Designing a minibinder against a ribonuclease P protein component

The target was the ribonuclease P protein component from unclassified Candidatus Riflebacteria, or possibly one domain of it.

Target sequence: MSVGNPQDSGRATLRAHSEFQRVFKEGTRFFRDGLGFCVRKASGISFRFGLSVPRRFGNAVLRNRLRRRIKEVIRHSSVLPESAELVICVNRPCAQFTFASLQAVCEWAFARVTRMRVIEPVAA

Starting binder sequence: QSEEERRERREFAEYYRTLLEENARGNPLPPYFAGPEEEEEEEGGEELMPLSPEMIRFMRRFIREAQ

Predicted starting complex, target first:
């Protein structure tokens, strides 16, 4: 019951609309198993994430439970990417995800993000 | 590989379509929060993120190009 740890409330989250929109506009996008990932890699930033769970995929209780489980995956992950801002986008009904499926997909995505490179324009 | 990228783009296009539809219905993108305080952040009502005209144009173009 007391599984969740509130110490993560200030951990590495996106906090403003402009931050979400920047990731949506600039990020590299990929999908797996009902989760979309939009990733902005940049040198000099720490890992931050945001969650996007549209209302059509569940009522507030289901959406909050899913968000909590994704946060739990992140909190316990030993493979979090570095230098990235990530928006995790839920594109399936919340009830279709199990904790195990969330963990598998998210860790796959984190590894993919870690392999991405920061691409900066070369002054020509 | 290229087919995988195309499938991923179609899935993301569906996601953007969902966001555009929700935004047009007055239910813009739910908050970007990630804290463990689900009650606290939800009790005051969700801070909604209305899509800017720039984001709407971007998403519409993305959807068209993913077809």
């Amino acid at each position: 019951m007391s599984v969740g740890n509130p110490q993560d409330s200030g951990r590495a989250t996106l906090r403003a609309h402009s931050e979400f929109q920047r990731v949506f506009k600039e990020g590299t996008r990929f999908f797996r198993d009902g989760l979309g990932f939009c990733v902005r890699k940049a040198s000099g930033i720490s890992f931050r994430f945001g969650l996007s769970v549209p209302r059509r995929f569940g009522n507030a209780v289901l959406r909050n439970r899913l968000r909590r489980r994704i946060k739990e995956v992140i909190r316990h992950s030993s493979v979090l990417p570095e230098s990235a801002e990530l928006v995790i986008c839920v594109n399936r009904p919340c009830a279709q995800f199990t904790f195990a499926s969330l963990q598998a997909v998210c860790e796959w995505a984190f590894a993919r993000v870690t392999r991405m490179r920061v691409i900066e324009p070369v002054a020509a | 590989q290229s087919e995988e990228e195309r499938r991923e783009r179609r899935e993301f296009a569906e996601y953007y379509r969902t966001l555009l539809e929700e935004n047009a219905r007055g239910n813009p993108l739910p908050p970007y929060f990630a804290g463990p305080e689900e009650e606290e952040e939800e009790e005051g009502g969700e801070e909604l993120m209305p899509l800017s005209p720039e984001m709407i144009r971007f998403m519409r173009r993305f959807i068209r190009e993913a077809q």

Nothing here was measured experimentally: all structures and effects on binding are computational predictions.

The first step put E8→W/Y15→S into the binder's first helix, and computed binding went down sharply. The variant could not be placed reliably on the target. In the starting design, E8 lay against target F30 and F31 and formed a salt bridge with R112, while Y15 hydrogen-bonded to target S52 and rested on P54, C89, V90 and N91. Tryptophan has no charge and serine lacks tyrosine's reach, so either mutation could have been responsible. The starting design remained the parent sequence, the best so far and the base for the next step.

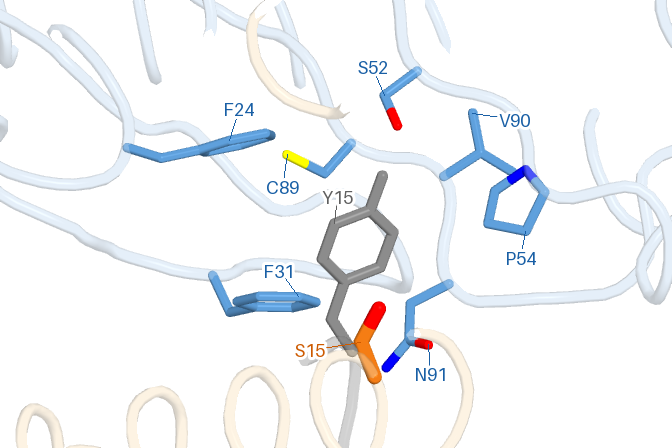
Y15→S laid onto the starting pose near target S52, P54, C89 and N91, with the old side chain gray, the new one orange and target residues blue. In every panel, a dashed line is a polar contact in that particular model; the description keeps to bonds found in a majority of the models.

Next came F12→Y/E47→R, a predicted loss. F12, in the first helix, had rested on target R29, G36, F37 and C38. Tyrosine left C38 and touched F30 and F31, while the binder's Y15 lost its hydrogen bond to the backbone of target S52. The added hydroxyl may have nudged the helix out of place. R47, in the second strand, only grazed target R15.

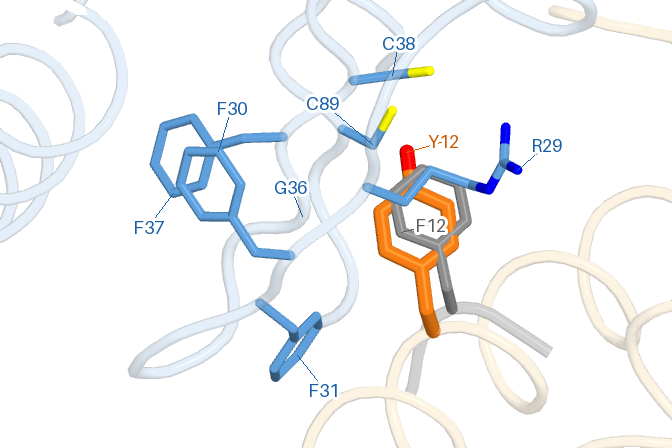
F12→Y beside target R29, F30, F31, G36, F37 and C38.

Y15→K/E42→A was expected to hurt badly, and it gave no dependable model of the complex. The binder's loop residue E42 had only brushed target N64, so suspicion fell on position 15. Lysine, like serine, lacks the broad ring that had covered target P54, C89 and V90, although neither replacement was tried alone.

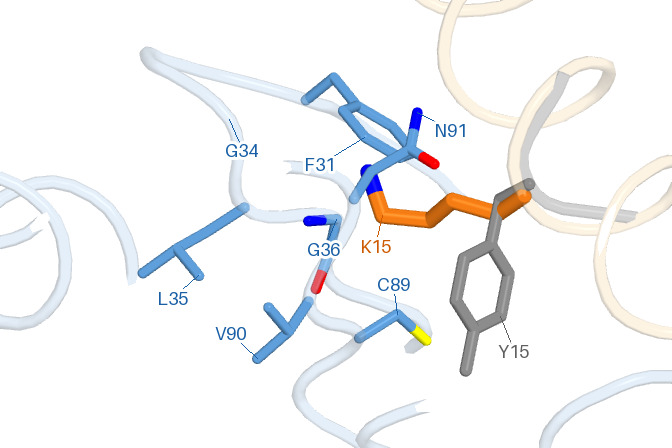
Y15→K laid onto the parent's pose near target F31, C89, V90 and N91.

With E47→H, computed binding stayed about level. Neither side chain made a lasting contact with the target from this second-strand position, which probably explains the indifference. Elsewhere, the binder's E22 traded its salt bridge with target R56 for contact with R55. The mutation was not kept.

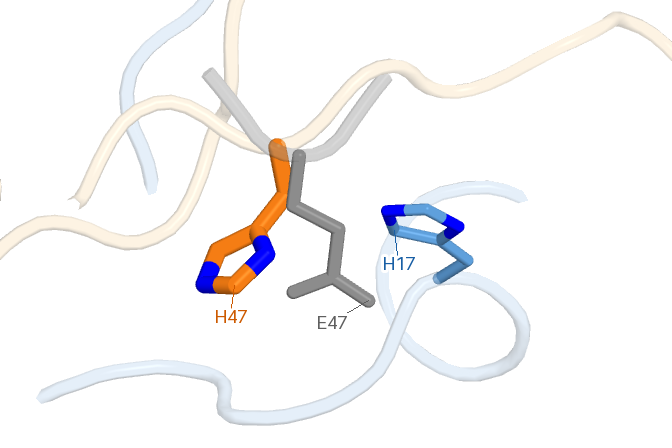
E47→H near target H17.

F12→Q/E42→P brought a large predicted loss. No trustworthy bound structure emerged. Glutamine put a polar amide where an aromatic ring had lain against target G36, F37 and C38, plausibly a poor match for that patch. Proline could also have distorted the binder's loop.

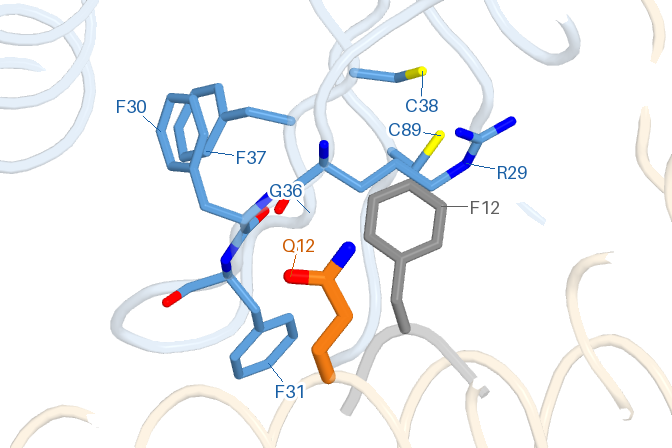
F12→Q with target R29, G36, F37 and C38.

Computed binding went up with E11→D/F58→M. The shorter D11 still touched target F31, and M58, in the second helix, stayed against target F24 but left K25. New hydrogen bonds joined binder Y16 to target R29 and binder T18 to target N91, while Y15 lost its bond to the backbone of target S52. The smaller side chains may have let the helices settle differently, but their effects could not be separated. This variant became the parent sequence.

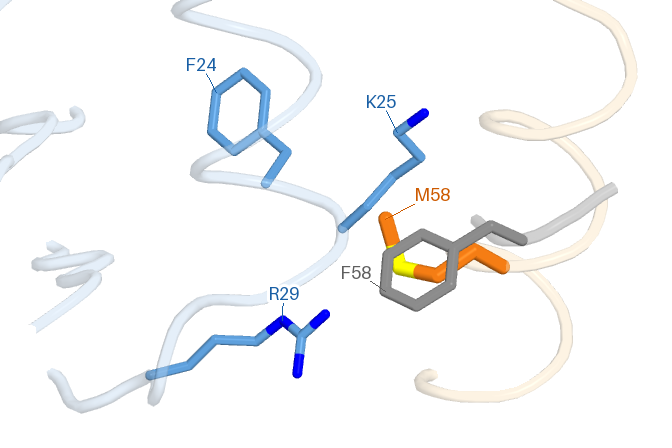
F58→M beside target F24, K25 and R29.

For E8→R/M58→N, the prediction was a severe loss. The binder no longer had a well-defined position on the target. Arginine put a positive charge where E8 had paired with target R112, and asparagine replaced the nonpolar methionine lying on target F24. Charge repulsion and lost hydrophobic contact were both plausible causes.

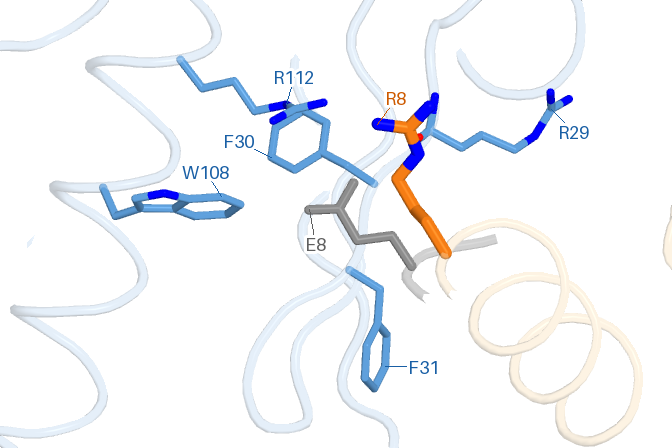
E8→R near target F30, F31, W108 and R112.

N27→R/Y32→L was expected to hurt. In the binder's first strand, Y32 had lain along target R67 and K71 and hydrogen-bonded to K71. Leucine kept the backbone pairing with target L51 but contacted F20 and S52 instead. A tyrosine ring probably suits long basic side chains better than leucine does. The loop mutation at 27 removed only a faint contact with target R55, though it also added positive charge near a basic surface.

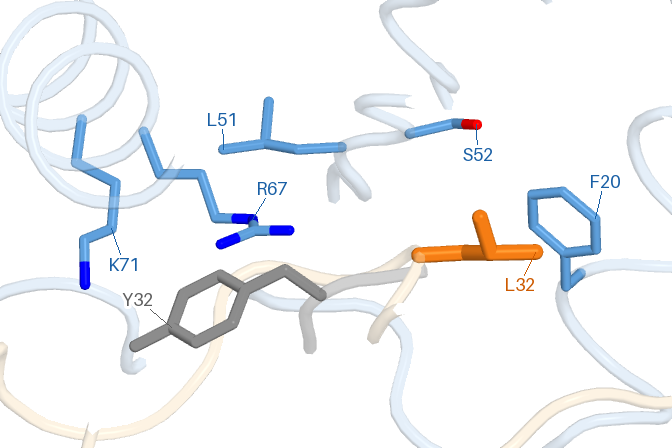
Y32→L among target F20, L51, S52, R67 and K71.

After E8→L/L29→V, computed binding fell steeply. L8 touched target F31 but could not form the salt bridge with R112. At 29, in the first strand, leucine had spanned target F24, S52 and P54, whereas the shorter valine reached only P54. The binder's T18 also lost target F57 and N91, suggesting that the disturbance spread along the interface.

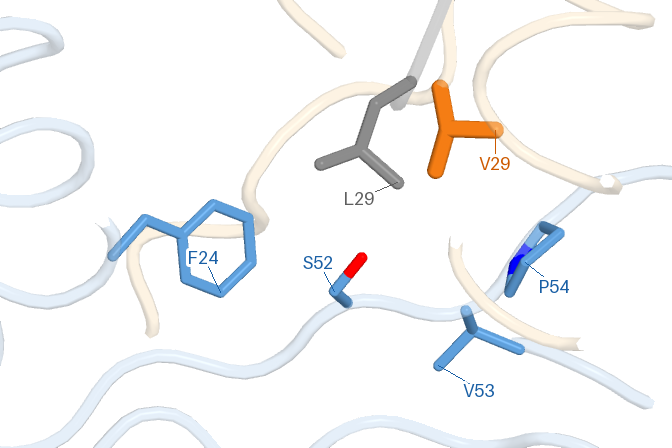
L29→V with target F24, S52, V53 and P54.

The step F12→L/E41→D gave a predicted loss. Leucine kept target R29 but let go of F31, G36 and F37, while D41 merely skimmed target A60 and R63 from the loop. Binder Y15 lost its hydrogen bond to target S52 and moved against F31 and G36. Hydrophobicity alone seemed insufficient at 12, where phenylalanine's flat shape may have held the helix in place.

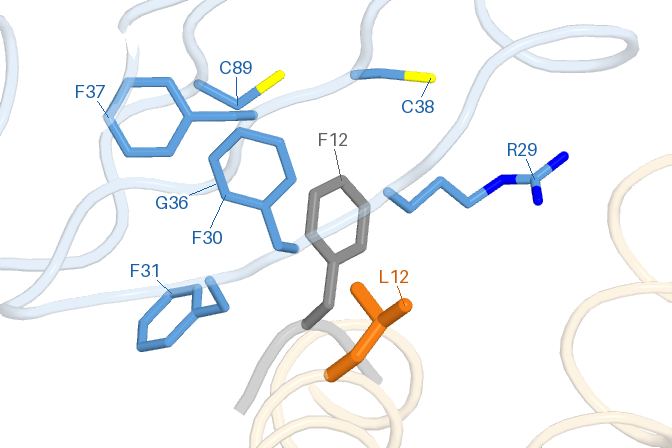
F12→L beside target R29, F31, G36 and F37.

P31→V, in the binder's first strand, produced a predicted gain. Valine touched target F20 just as proline had, but the neighboring binder residue P30 gained a backbone hydrogen bond with target V53 and contact with R55. Valine favors an extended strand and proline restricts the backbone, so better strand pairing was a likely explanation. The gain came despite a lost salt bridge between binder E46 and target R67, and V31 joined the parent sequence.

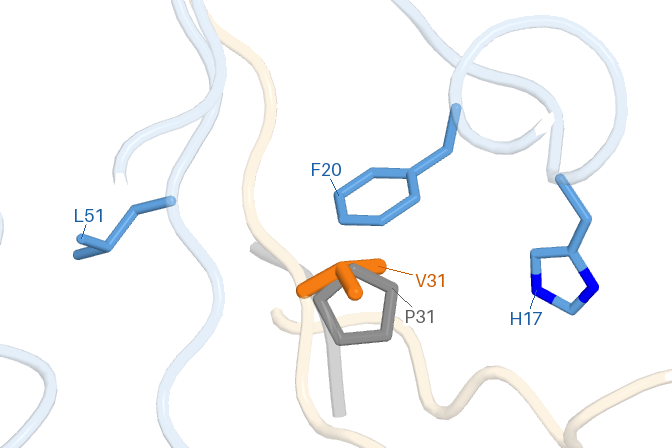
P31→V near target H17, F20 and L51.

E46→N/S52→T, both in binder loops, left computed binding essentially unchanged. N46 gave up the salt bridge with target R63 and only brushed that region, while T52 came lightly against target Q21. The bridge therefore looked dispensable, perhaps because ion pairs exposed to water often contribute little. The parent sequence stood.

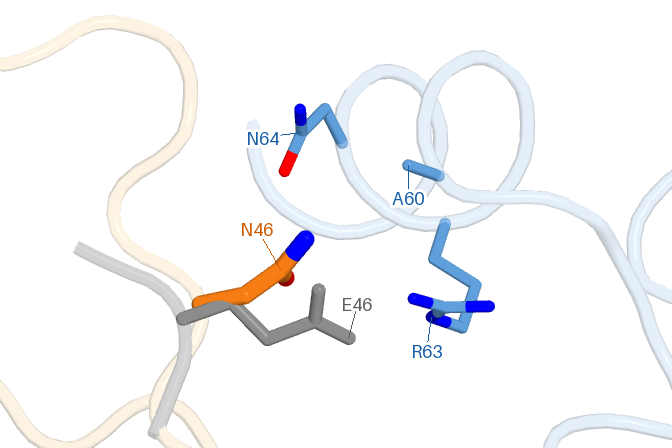
E46→N beside target A60, R63 and N64.

E8→D/F62→M was expected neither to help nor to hurt. D8 lost the salt bridge to target R112 but stayed on F30 and hydrogen-bonded to the backbone of F31. Meanwhile binder E4 paired with R112, possibly compensating. In the second helix, M62 made only slight contact with target R29, where phenylalanine had rested. Neither mutation was retained.

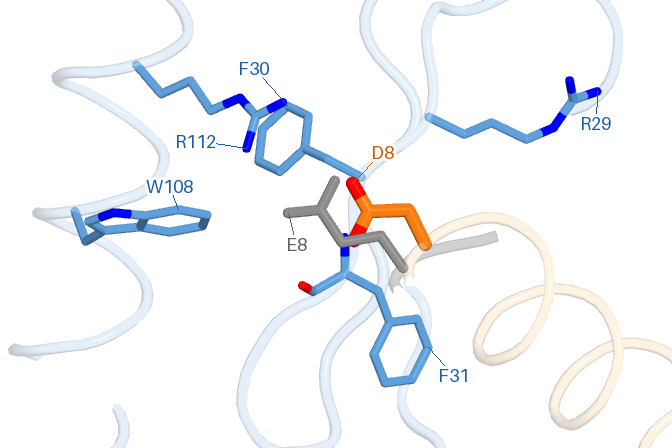
E8→D with target F30, F31 and R112.

The combination E8→D/E43→R also made little predicted difference and was set aside. D8 lay against target F30 and F31, and R43, in the loop, lost a marginal contact with target N64. This time no replacement bridge to target R112 appeared, so that particular pairing seemed unnecessary. A small acidic residue at 8 was evidently acceptable in the models.

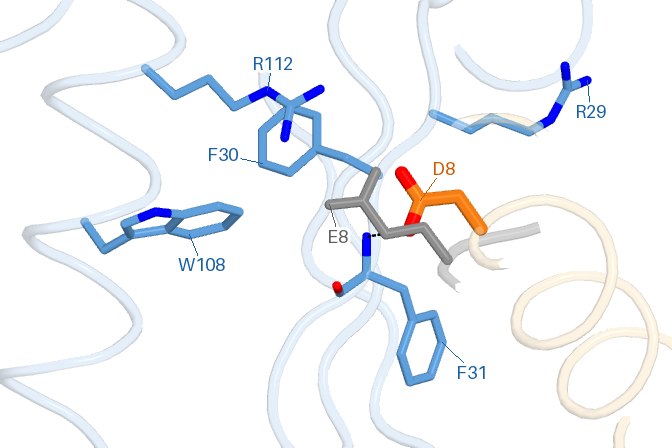
E8→D near target R29, F30, F31 and R112.

T18→V/E39→P was expected to help. In the first helix, valine kept threonine's contacts with target P54, R56 and F57 but gave up the hydrogen bond to N91. Replacing a hydroxyl with a methyl may have suited the proline and phenylalanine there. P39 only grazed target K71, though it could have stiffened the binder's loop. Either might account for the gain, and both entered the parent sequence.

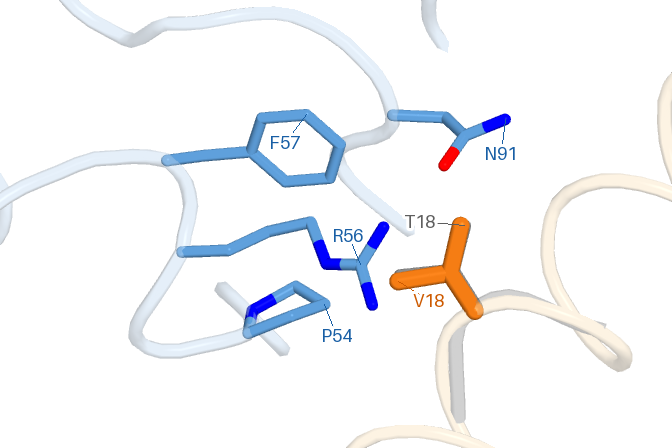
T18→V among target P54, R56, F57 and N91.

Computed binding dropped far with F12→M/E46→R. Methionine held on to target R29 and G36 but lost F31, F37 and C89, again suggesting that this site preferred phenylalanine's shape. R46 gave up the salt bridge with target R63 and put a positive charge near R67. Since neutral asparagine had been tolerated at 46, any harm from that position more likely came from repulsion than from the missing bridge.

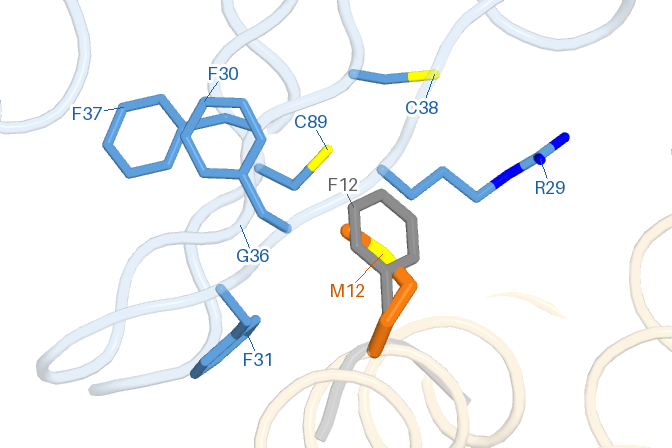
F12→M with target R29, F31, G36, F37 and C89.

A large predicted loss followed L29→F/F62→W. The binder's F29 left target P54 and touched F20, and the backbone hydrogen bond between binder P30 and target V53 disappeared. W62 still rested on target R29. The bulkier ring at 29 may have pried the strand away. Together with the valine variant, this hinted at a site sized for leucine, though neither was tested alone.

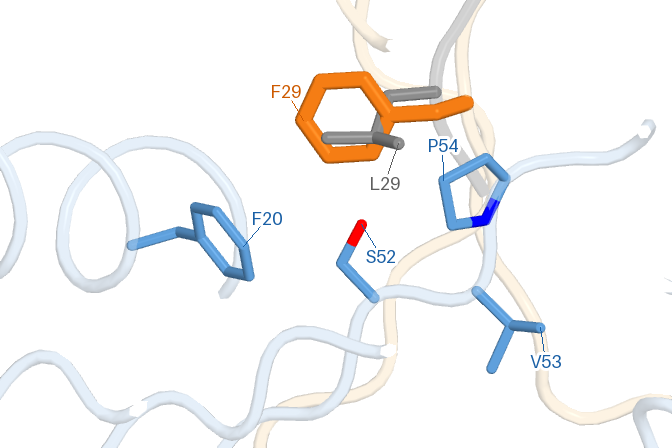
L29→F beside target F20, S52, V53 and P54.

Y16→F/E43→N came out about even in computed binding and was not carried forward. Without its hydroxyl, the first-helix residue at 16 lost the hydrogen bond to target R29, but the ring stayed against R29 and also touched F24. The ring probably mattered more than the bond, or the new contact offset it. Position 43 remained clear of the target.

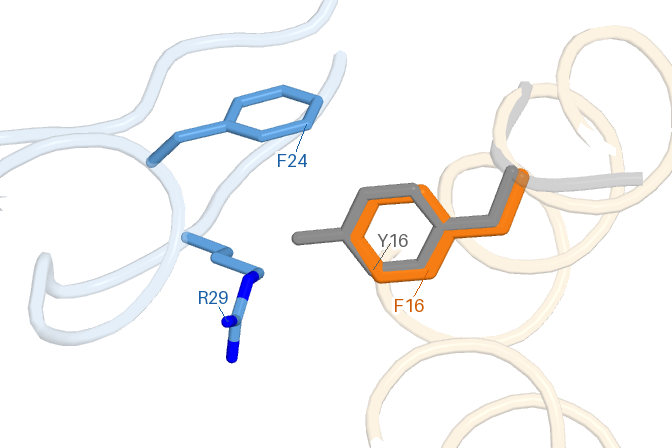
Y16→F with target F24 and R29.

With Y32→E/P39→Y, computed binding went down. E32 kept the backbone pairing with target L51 and formed salt bridges with R67 and K71, but lost tyrosine's contact with F49. Y39 settled against target F49 and K71. Farther along the strand, binder P30 lost its hydrogen bond with target V53 and its contacts with R55 and R63. The new charge pairs apparently did not make up for the loosened strand, and removing the loop proline may also have contributed.

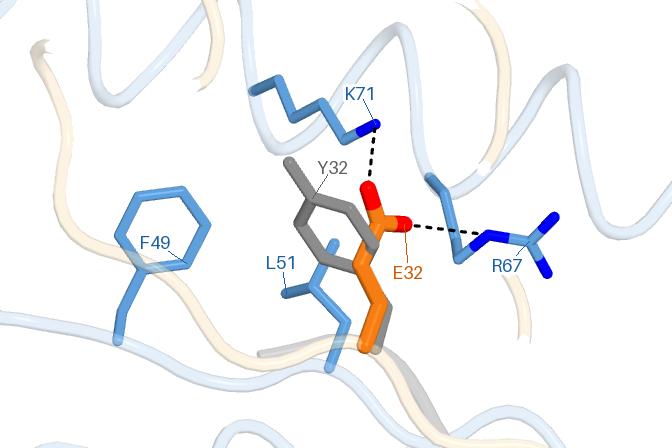
Y32→E among target F49, L51, R67 and K71.

The best design overall was the parent sequence containing E11→D/T18→V/P31→V/E39→P/F58→M. Its computed binding was far above that of the start, and its interface was modelled with confidence.

Final binder sequence: QSEEERRERRDFAEYYRVLLEENARGNPLPVYFAGPEEPEEEEGGEELMPLSPEMIRMMRRFIREAQ

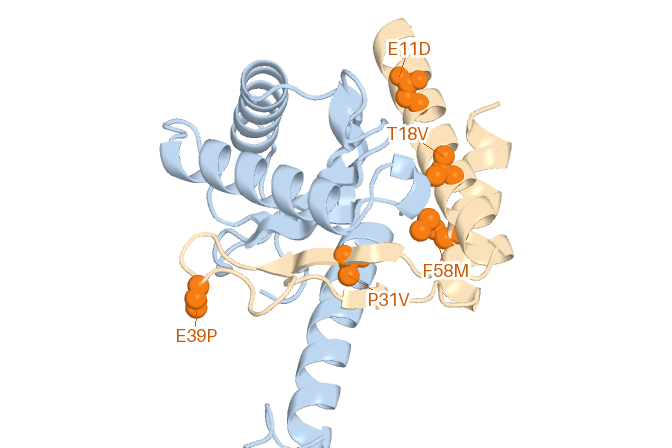
The whole final complex, with the target pale blue, the binder pale orange and side chains that differ from the start shown as orange spheres.

For this target, the predictions favor a first helix with phenylalanine at 12 against target R29, F31, G36 and F37, and tyrosine at 15 against target S52, P54, C89, V90 and N91. Position 8 suits an acidic residue near target F30, F31 and R112, and 16 accepts tyrosine or phenylalanine beside target R29. Valine fits at 18 against target P54 and F57, while binder E21 and E22 pair with target R56.

The models also favor a first strand whose backbone pairs with target F49, L51 and V53. That means leucine at 29, valine rather than proline at 31, and tyrosine at 32, with binder F33 covering target V23, F49 and V87. In the second helix, methionines at 55, 58 and 59 provide nonpolar contact with target F24. Binder positions 43, 47 and 52 appeared more forgiving.

The predictions argue against replacing the rings at 12, 15 or 32, resizing 29, putting a nonacidic residue at 8 or a polar one at 58, and placing a positive charge at 46 near target R63 and R67. Most of these cautions rest on paired mutations, so the blame on any one position is an inference. Overall, close side-chain fit and intact strand pairing appeared to matter more for computed binding than any individual salt bridge.